The target was the ferredoxin subunit of a nitrite reductase or ring-hydroxylating dioxygenase: MKILVQEAILRCGHDGKVENVASQQWVHIKESPILVATDPQGRDISMCPHIGINITPCNKTMPVTKGYSTFITIGGKAVCLDTVEGFTDGTPPGAVKYTVRRPGQTMVGSTA

The starting binder was an antibody Fv: VH: QVQLQESGPGLVKPSETLSLTCTVSGFSVTIGYKHWVRQAPGKGLEWLGWIYGSGDPDYNTPFTSRLTISVDTSKNQFSLKLSSVTAADTAVYYCAREYYMGLAHWGQGTLVTVSS VL: EIVLTQSPDFQSVTPKEKVTITCRASQSVSHFLHWYQQKPDQSPKLLIKHADELVSGIPSRFSGSGSGTDFTLTINSLEAEDAATYYCQQGYGDEETFGQGTKLEIK

In silico complex, binder last:
Amino acid sequence: MKILVQEAILRCGHDGKVENVASQQWVHIKESPILVATDPQGRDISMCPHIGINITPCNKTMPVTKGYSTFITIGGKAVCLDTVEGFTDGTPPGAVKYTVRRPGQTMVGSTA
Amino acid sequence: QVQLQESGPGLVKPSETLSLTCTVSGFSVTIGYKHWVRQAPGKGLEWLGWIYGSGDPDYNTPFTSRLTISVDTSKNQFSLKLSSVTAADTAVYYCAREYYMGLAHWGQGTLVTVSS
Amino acid sequence: EIVLTQSPDFQSVTPKEKVTITCRASQSVSHFLHWYQQKPDQSPKLLIKHADELVSGIPSRFSGSGSGTDFTLTINSLEAEDAATYYCQQGYGDEETFGQGTKLEIK
């Protein structure tokens, strides 16, 4: 499992882009700050193409459901791994997920 | 239906610029990841680069100095320019659309020959 | 860069038999590994995405498995139309890469 950095690409199930923001700016891999717990949630999703009559595009990420390290923390917050996922607010309700497309770096990983 | 179609000159002289256009239908060219992939005769597939949305390209490292990928939103097209070509750039060139993290839709491909 | 190495490069196979093709990544790509079929003079066709997700419209005799560095494409009962070159592909790293391909022929 690779550690996520701010340059990571996360996308909704309709290929909309999650707008990542790292909440901490001190610990980096290849000069990109590491994402920690709650960083992937509450983010805007841009350019979700799933729109129409009675179809709400993915607009926001909901809470992370898995993908936090059980071992590595920064400032008391778990590091995000490439297994991060959660649901979006898009149609169909409660079924559209966001997932990692790229972790943003491939040098540093964890098994936990 | 989603369709992609490559167009452009099939013959390019060494040192000149290879220029191809992919015309898309069934989706907006301004959405998602659109890719260029090539295949030299008798060889495997080689990723050249992508463009996200209407203007965020990323290029395979060997091509970063020679390759430009761009979008024309008014024509629903995206394009490839590869400068300073040699015989090693002779290949079938494909445009492709990424859909849910796989290259789900491909053009039919166009052969470009680099020859004097 | 992440190098994908397929095995075998070439295989001659009898119809109705099980075929297994492997793809090894030089470093982990998690489950973000895809499989394509390419017939002569045709564009590649997506078969399997995310290691084991069969694409809609692909016959159920095709399946995929694996995670991390070791992945397998399986054809459970080979048909004559399955003669093609097969590629694995990853888009997890800093750049997209393809395996070198595996050519299947019918005996």

Residues are numbered sequentially along each chain; H: and L: mark the binder's heavy and light chains, and unprefixed residues belong to the target. All structures were computed, and every effect on binding was judged from a model's assessment of the interface rather than measured.

The site spanned strands bearing the basic residues Arg11, Lys17, Arg101 and Arg102, together with nearby loops. In the starting model, H:Tyr33, H:Trp50 and H:Tyr52 lay against these strands, while H:Asp58, H:Glu98 and L:Glu96 formed salt bridges with the arginines.

## Trial 1: H:Trp50

The change H:Trp50→Thr weakened predicted binding relative to the starting design. In CDR-H2, the tryptophan had rested against Ile9, Arg101 and Arg102; with threonine, the complex could not be modelled reliably. A small side chain probably could not replace the broad indole surface.

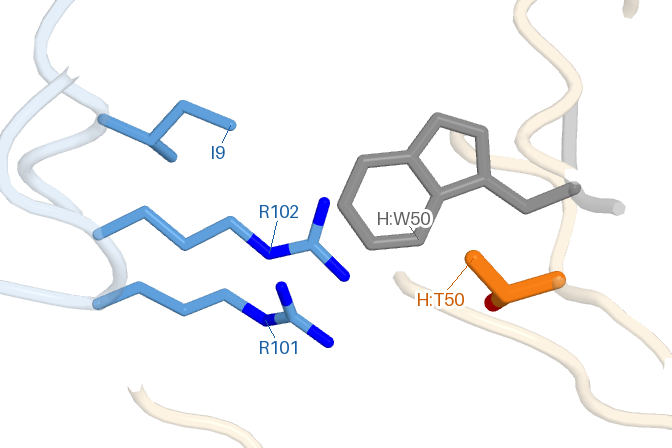
H:Trp50→Thr beside Ile9, Arg101 and Arg102, with the old side chain gray, the new one orange and target residues blue. In every panel, a dashed line is a polar contact in that particular model; the text counts only contacts that most of the models share.

## Trial 2: H:Tyr33 and H:Ser54

Together, H:Tyr33→Glu and H:Ser54→Glu strengthened predicted binding, and both were carried forward. In CDR-H1, H:Glu33 kept the tyrosine's packing against Arg11 and took over salt bridges to Arg11 and Arg101 from H:Glu98. H:Tyr52 gained contact with Arg11 and a hydrogen bond to the Lys17 backbone. Position H:54, in CDR-H2, made no consistent contact before or after. Charge pairing at H:33 was a plausible cause, although neither change was tested alone.

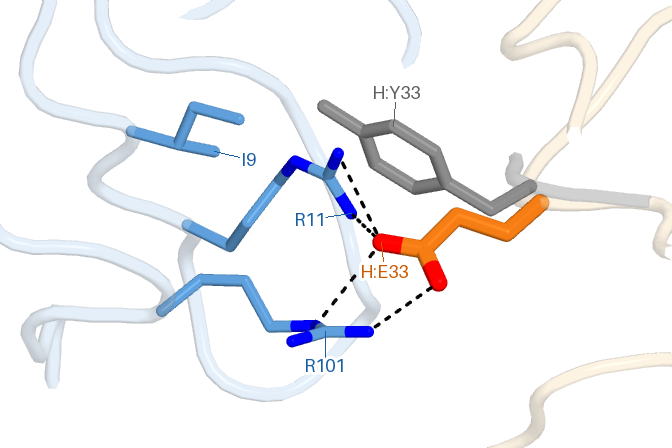
H:Tyr33→Glu with Ile9, Arg11 and Arg101.

## Trial 3: H:Tyr52

Compared with the best design so far, H:Tyr52→Trp was expected to hurt binding. The new CDR-H2 ring still lay against Arg11, Lys17 and Met47 and hydrogen-bonded to the Asp15 backbone. However, the bond to the Lys17 backbone disappeared, as did contact between H:Tyr100 and His14. Aromatic bulk apparently supplied only part of what tyrosine offered.

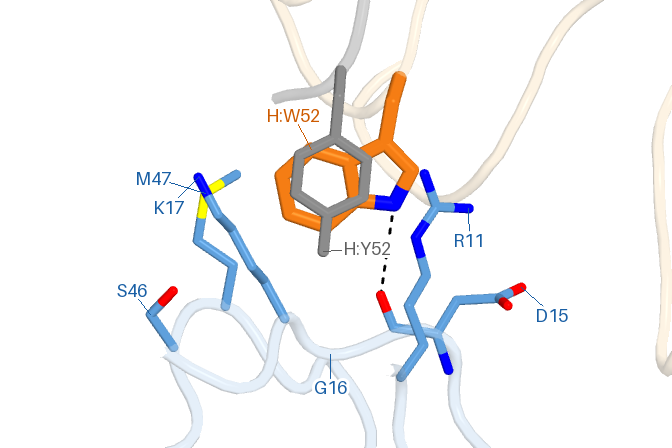
H:Tyr52→Trp among Arg11, Asp15, Lys17 and Met47.

## Trial 4: H:Tyr52 and L:Ser28

Predicted binding was far weaker with H:Tyr52→Thr and L:Ser28→Gln. No dependable binding arrangement emerged. The CDR-L1 serine had only grazed Lys2, so losing the tyrosine's packing and hydrogen bonds seemed the likelier cause, though the effects were not separated.

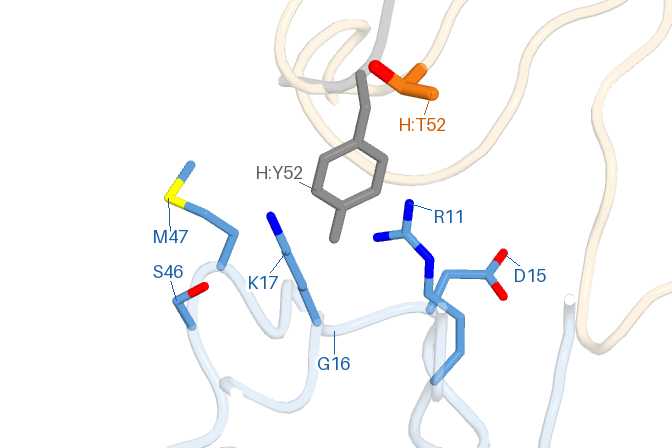
H:Tyr52→Thr with Arg11, Asp15, Lys17 and Met47.

## Trial 5: H:Tyr52

H:Tyr52→Asp made predicted binding much weaker. Aspartate held none of the tyrosine's contacts, and H:Glu33 lost its packing against Arg11 and its bridge to Arg101. New salt bridges from H:Glu54 to Lys17 and H:Glu98 to Arg101 did not compensate. Even beside basic residues, this position appeared to need a ring more than a negative charge.

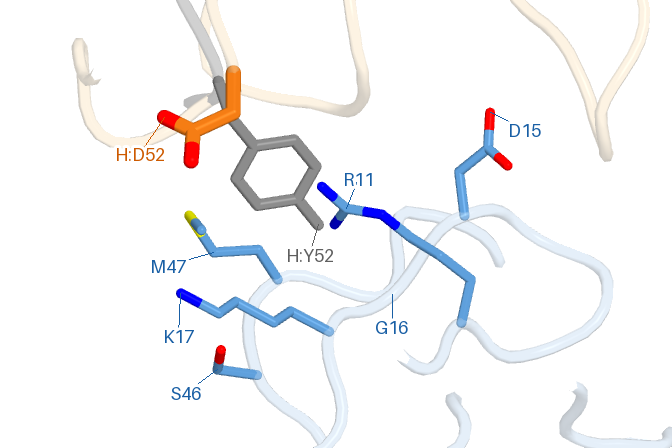
H:Tyr52→Asp with Arg11, Asp15, Lys17 and Met47.

## Trial 6: L:Phe32 and L:Tyr92

The pairing of L:Phe32→Asp with L:Tyr92→Lys was expected to hurt binding severely. The CDR-L1 phenylalanine had brushed Val100, while the CDR-L3 tyrosine had lain against Lys2, Asp82 and Pro103 and hydrogen-bonded to Asp82. The variant could not be placed with confidence. Lost aromatic packing or repulsion between the new lysine and Lys2 may have contributed, but neither change could be singled out.

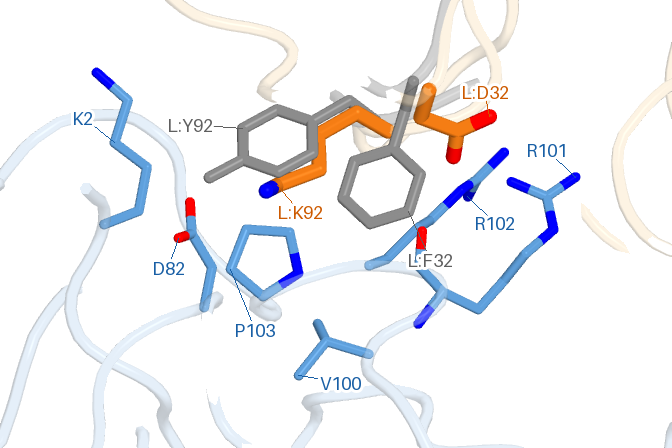
L:Tyr92→Lys and L:Phe32→Asp laid onto the earlier design's pose, near Lys2, Asp82, Val100 and Pro103.

## Trial 7: H:Glu33

H:Glu33→Asp left predicted binding about the same, and glutamate was retained. The shorter acid kept the salt bridge to Arg11 but gave up packing against it, along with the bridge to Arg101. H:Glu98 paired with Arg101 instead and no longer sat close to the like-charged Asp15, which may have balanced the losses.

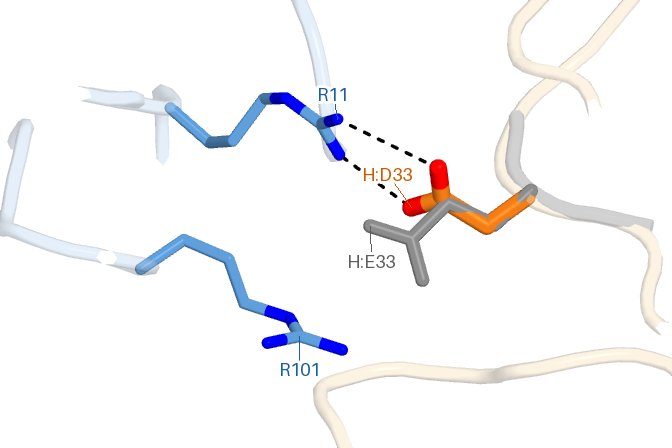
H:Glu33→Asp with Arg11 and Arg101.

## Trial 8: L:Gly91

With L:Gly91→Gln, predicted binding became far weaker. The backbone of this CDR-L3 glycine had hydrogen-bonded to Arg101, and the variant gave no trustworthy complex. A glutamine side chain may have crowded the interface or altered the loop's shape.

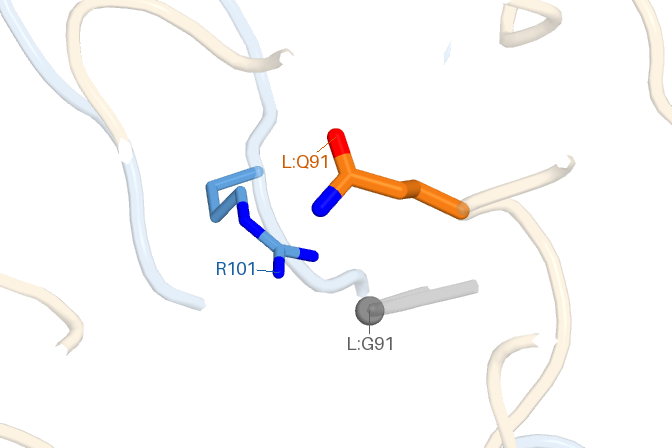
L:Gly91→Gln beside Arg101.

## Trial 9: L:Gly93

L:Gly93→Ser, in the same loop, was expected to help binding and joined the best design so far. The glycine's backbone hydrogen bond to Arg102 gave way to glancing contacts with Arg102 and Thr106, and L:Tyr92 gained packing against Thr106. Meanwhile, L:Asp94 lost its backbone bond to Arg102, and H:Tyr100 its contact with His14. This mixed exchange did not clearly explain the improvement.

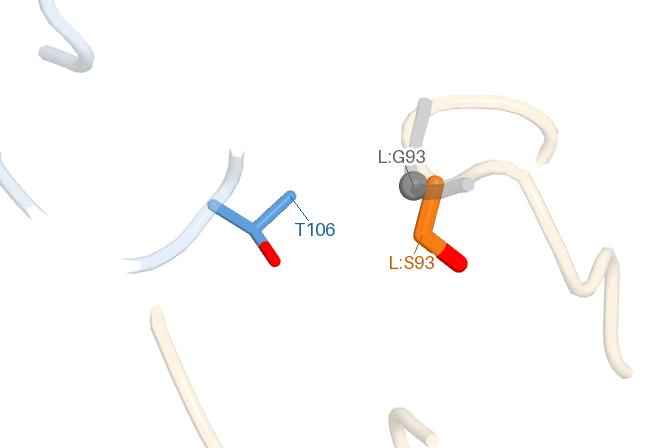
L:Gly93→Ser beside Thr106.

## Trial 10: H:Trp50 and L:Ser93

Combining H:Trp50→Val and L:Ser93→Asp greatly weakened predicted binding. The pair removed the indole that covered Ile9, Arg101 and Arg102, replaced a lightly engaged serine, and left the binder's placement uncertain. As in the first trial, a small residue at H:50 seemed inadequate, although the aspartate could also have contributed.

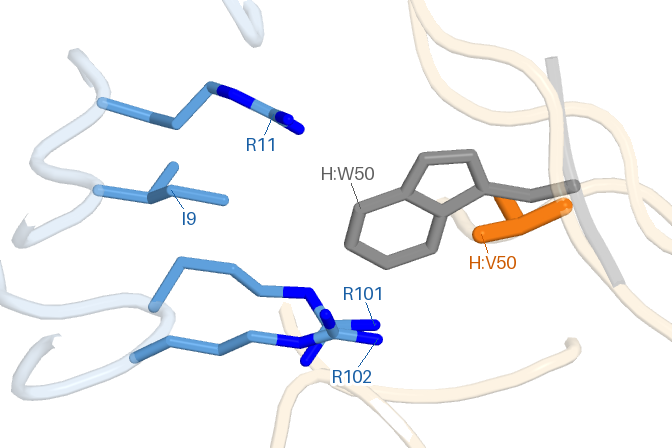
H:Trp50→Val laid onto the earlier design's pose, with Ile9, Arg11, Arg101 and Arg102.

## Trial 11: H:Tyr100

Predicted binding was stronger after H:Tyr100→Glu, and this CDR-H3 change was kept. The tyrosine had rested against Gly13, whereas glutamate found no lasting partner, so direct contacts did not account for the gain. Longer-range attraction to the basic site was one possibility.

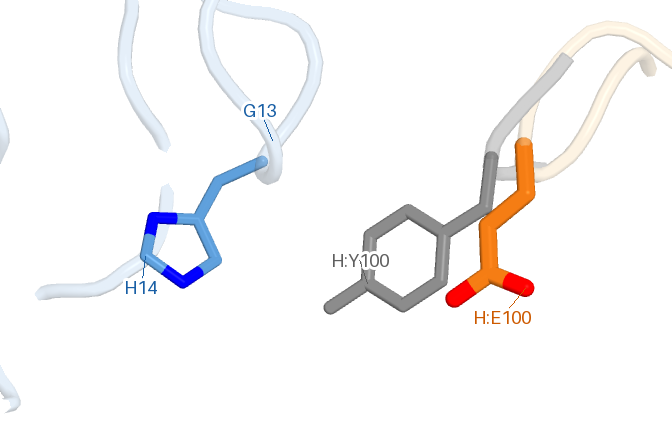
H:Tyr100→Glu with Gly13 and His14.

## Trial 12: H:Glu33

Repeated in the design that now carried L:Ser93 and H:Glu100, H:Glu33→Asp was expected to hurt binding. Both acids formed a salt bridge with Arg11 and lay near Asp15; the only contact lost was a backbone hydrogen bond from L:Ser28 to Lys2. Local contacts thus explained little, but the contrast with trial 7 suggested that tolerance for the shorter acid depended on the rest of the binder.

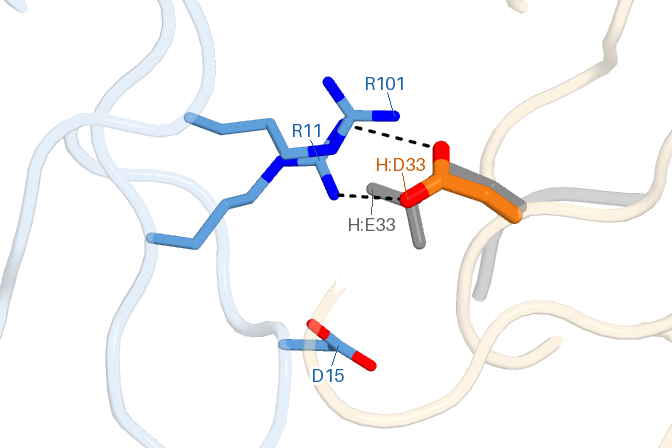
H:Glu33→Asp with Arg11, Asp15 and Arg101.

## Trial 13: L:Asp94

L:Asp94→Asn gave weaker predicted binding. The CDR-L3 aspartate had formed a salt bridge with Arg102, which asparagine only skimmed. Because the two side chains are similar in size, the loss of charge was the likely cause.

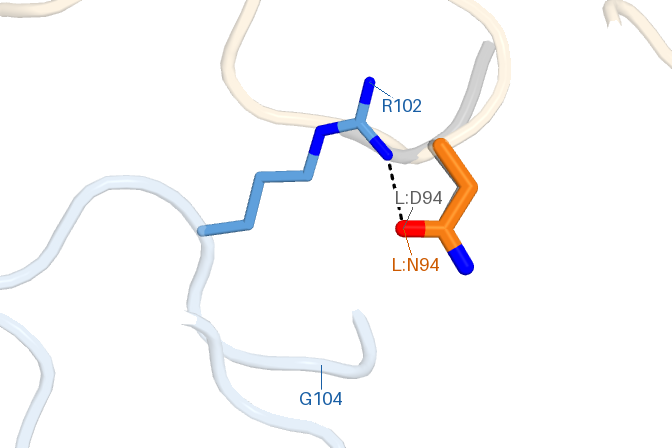
L:Asp94→Asn with Arg102 and Gly104.

## Trial 14: H:Tyr52

H:Tyr52→Asn was expected to hurt binding badly. Where tyrosine had engaged Arg11, Asp15, Lys17 and Met47, asparagine yielded no reliable model of the interface. Since this neutral residue also fared poorly, the missing ring explained the small replacements at H:52 better than charge did.

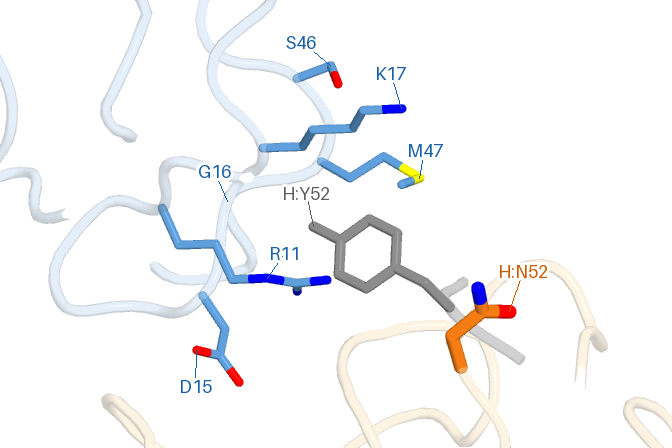
H:Tyr52→Asn with Arg11, Asp15, Lys17 and Met47.

## Trial 15: H:Gly32 and L:Asp94

After H:Gly32→Asp and L:Asp94→Ser, predicted binding was much weaker. The variant's contacts could not be assigned confidently. The CDR-H1 glycine had lightly touched Asp15, which might have repelled an incoming acid, and serine could not preserve the salt bridge to Arg102. Either change, or both, could have been responsible.

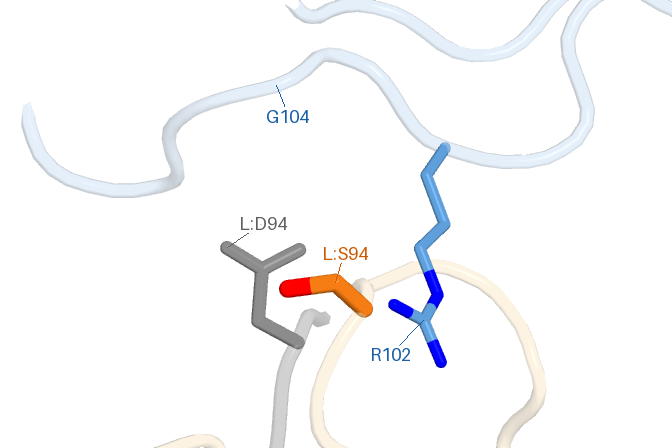
L:Asp94→Ser laid onto the earlier design's pose, near Arg102 and Gly104.

## Trial 16: H:Met101

H:Met101→Tyr sharply weakened predicted binding. The CDR-H3 methionine had lain against Arg101, whereas tyrosine made only marginal contact with Thr99. Arg101 also switched its salt bridge from H:Glu98 to H:Glu33, which no longer sat near Asp15. A flexible side chain probably fitted against this arginine better than a rigid ring.

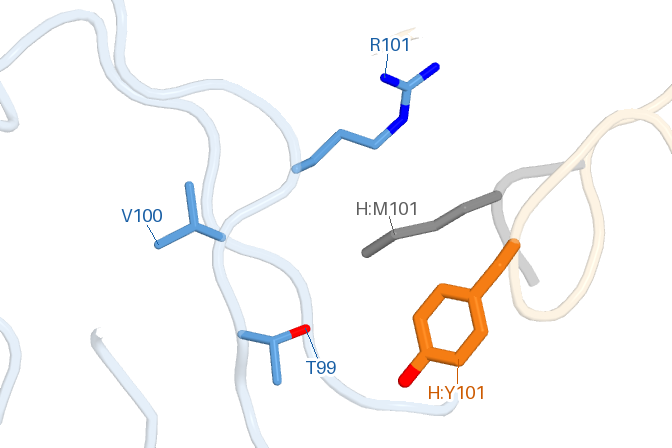
H:Met101→Tyr with Thr99, Val100 and Arg101.

## The resulting design

The best design overall came from trial 11 and carried H:Tyr33→Glu, H:Ser54→Glu, H:Tyr100→Glu and L:Gly93→Ser. Its interface was modelled with confidence, and its predicted binding was far stronger than that of the starting design.

Its sequence was: VH: QVQLQESGPGLVKPSETLSLTCTVSGFSVTIGEKHWVRQAPGKGLEWLGWIYGEGDPDYNTPFTSRLTISVDTSKNQFSLKLSSVTAADTAVYYCAREYEMGLAHWGQGTLVTVSS VL: EIVLTQSPDFQSVTPKEKVTITCRASQSVSHFLHWYQQKPDQSPKLLIKHADELVSGIPSRFSGSGSGTDFTLTINSLEAEDAATYYCQQGYSDEETFGQGTKLEIK

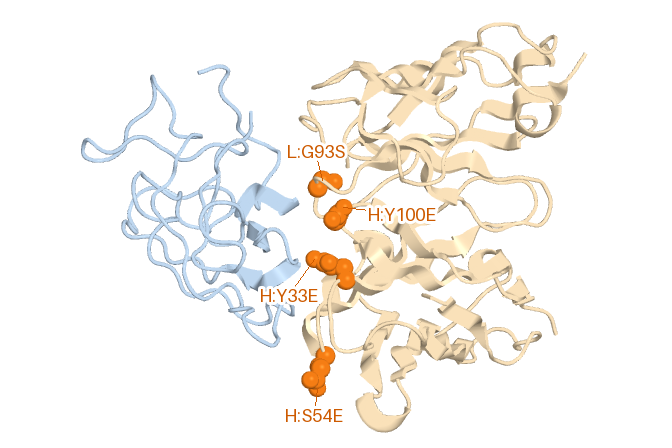
The whole final complex, with the target pale blue, the binder pale orange and side chains that differ from the start as orange spheres.

Against this target, the predictions favored a binder that met the arginines with both negative charge and packing. H:Glu33 paired with Arg11, H:Glu98 and L:Glu96 with Arg101, and H:Asp58, L:Asp94 and L:Glu96 with Arg102. Among the residues tried, the preferred packing came from tryptophan at H:50, methionine at H:101 and tyrosine at H:52, which also hydrogen-bonded to the target backbone. Glycine was favored at L:91, as were serine at L:93 and glutamate at H:100, the latter two for unclear reasons. The rings of L:Phe32 and L:Tyr92 appeared worth keeping, although they were tested only together. The predictions argued against shrinking the CDR-H2 aromatics, adding bulk at L:91 or H:101, neutralizing L:Asp94, or assuming that an acid would help everywhere on a basic site.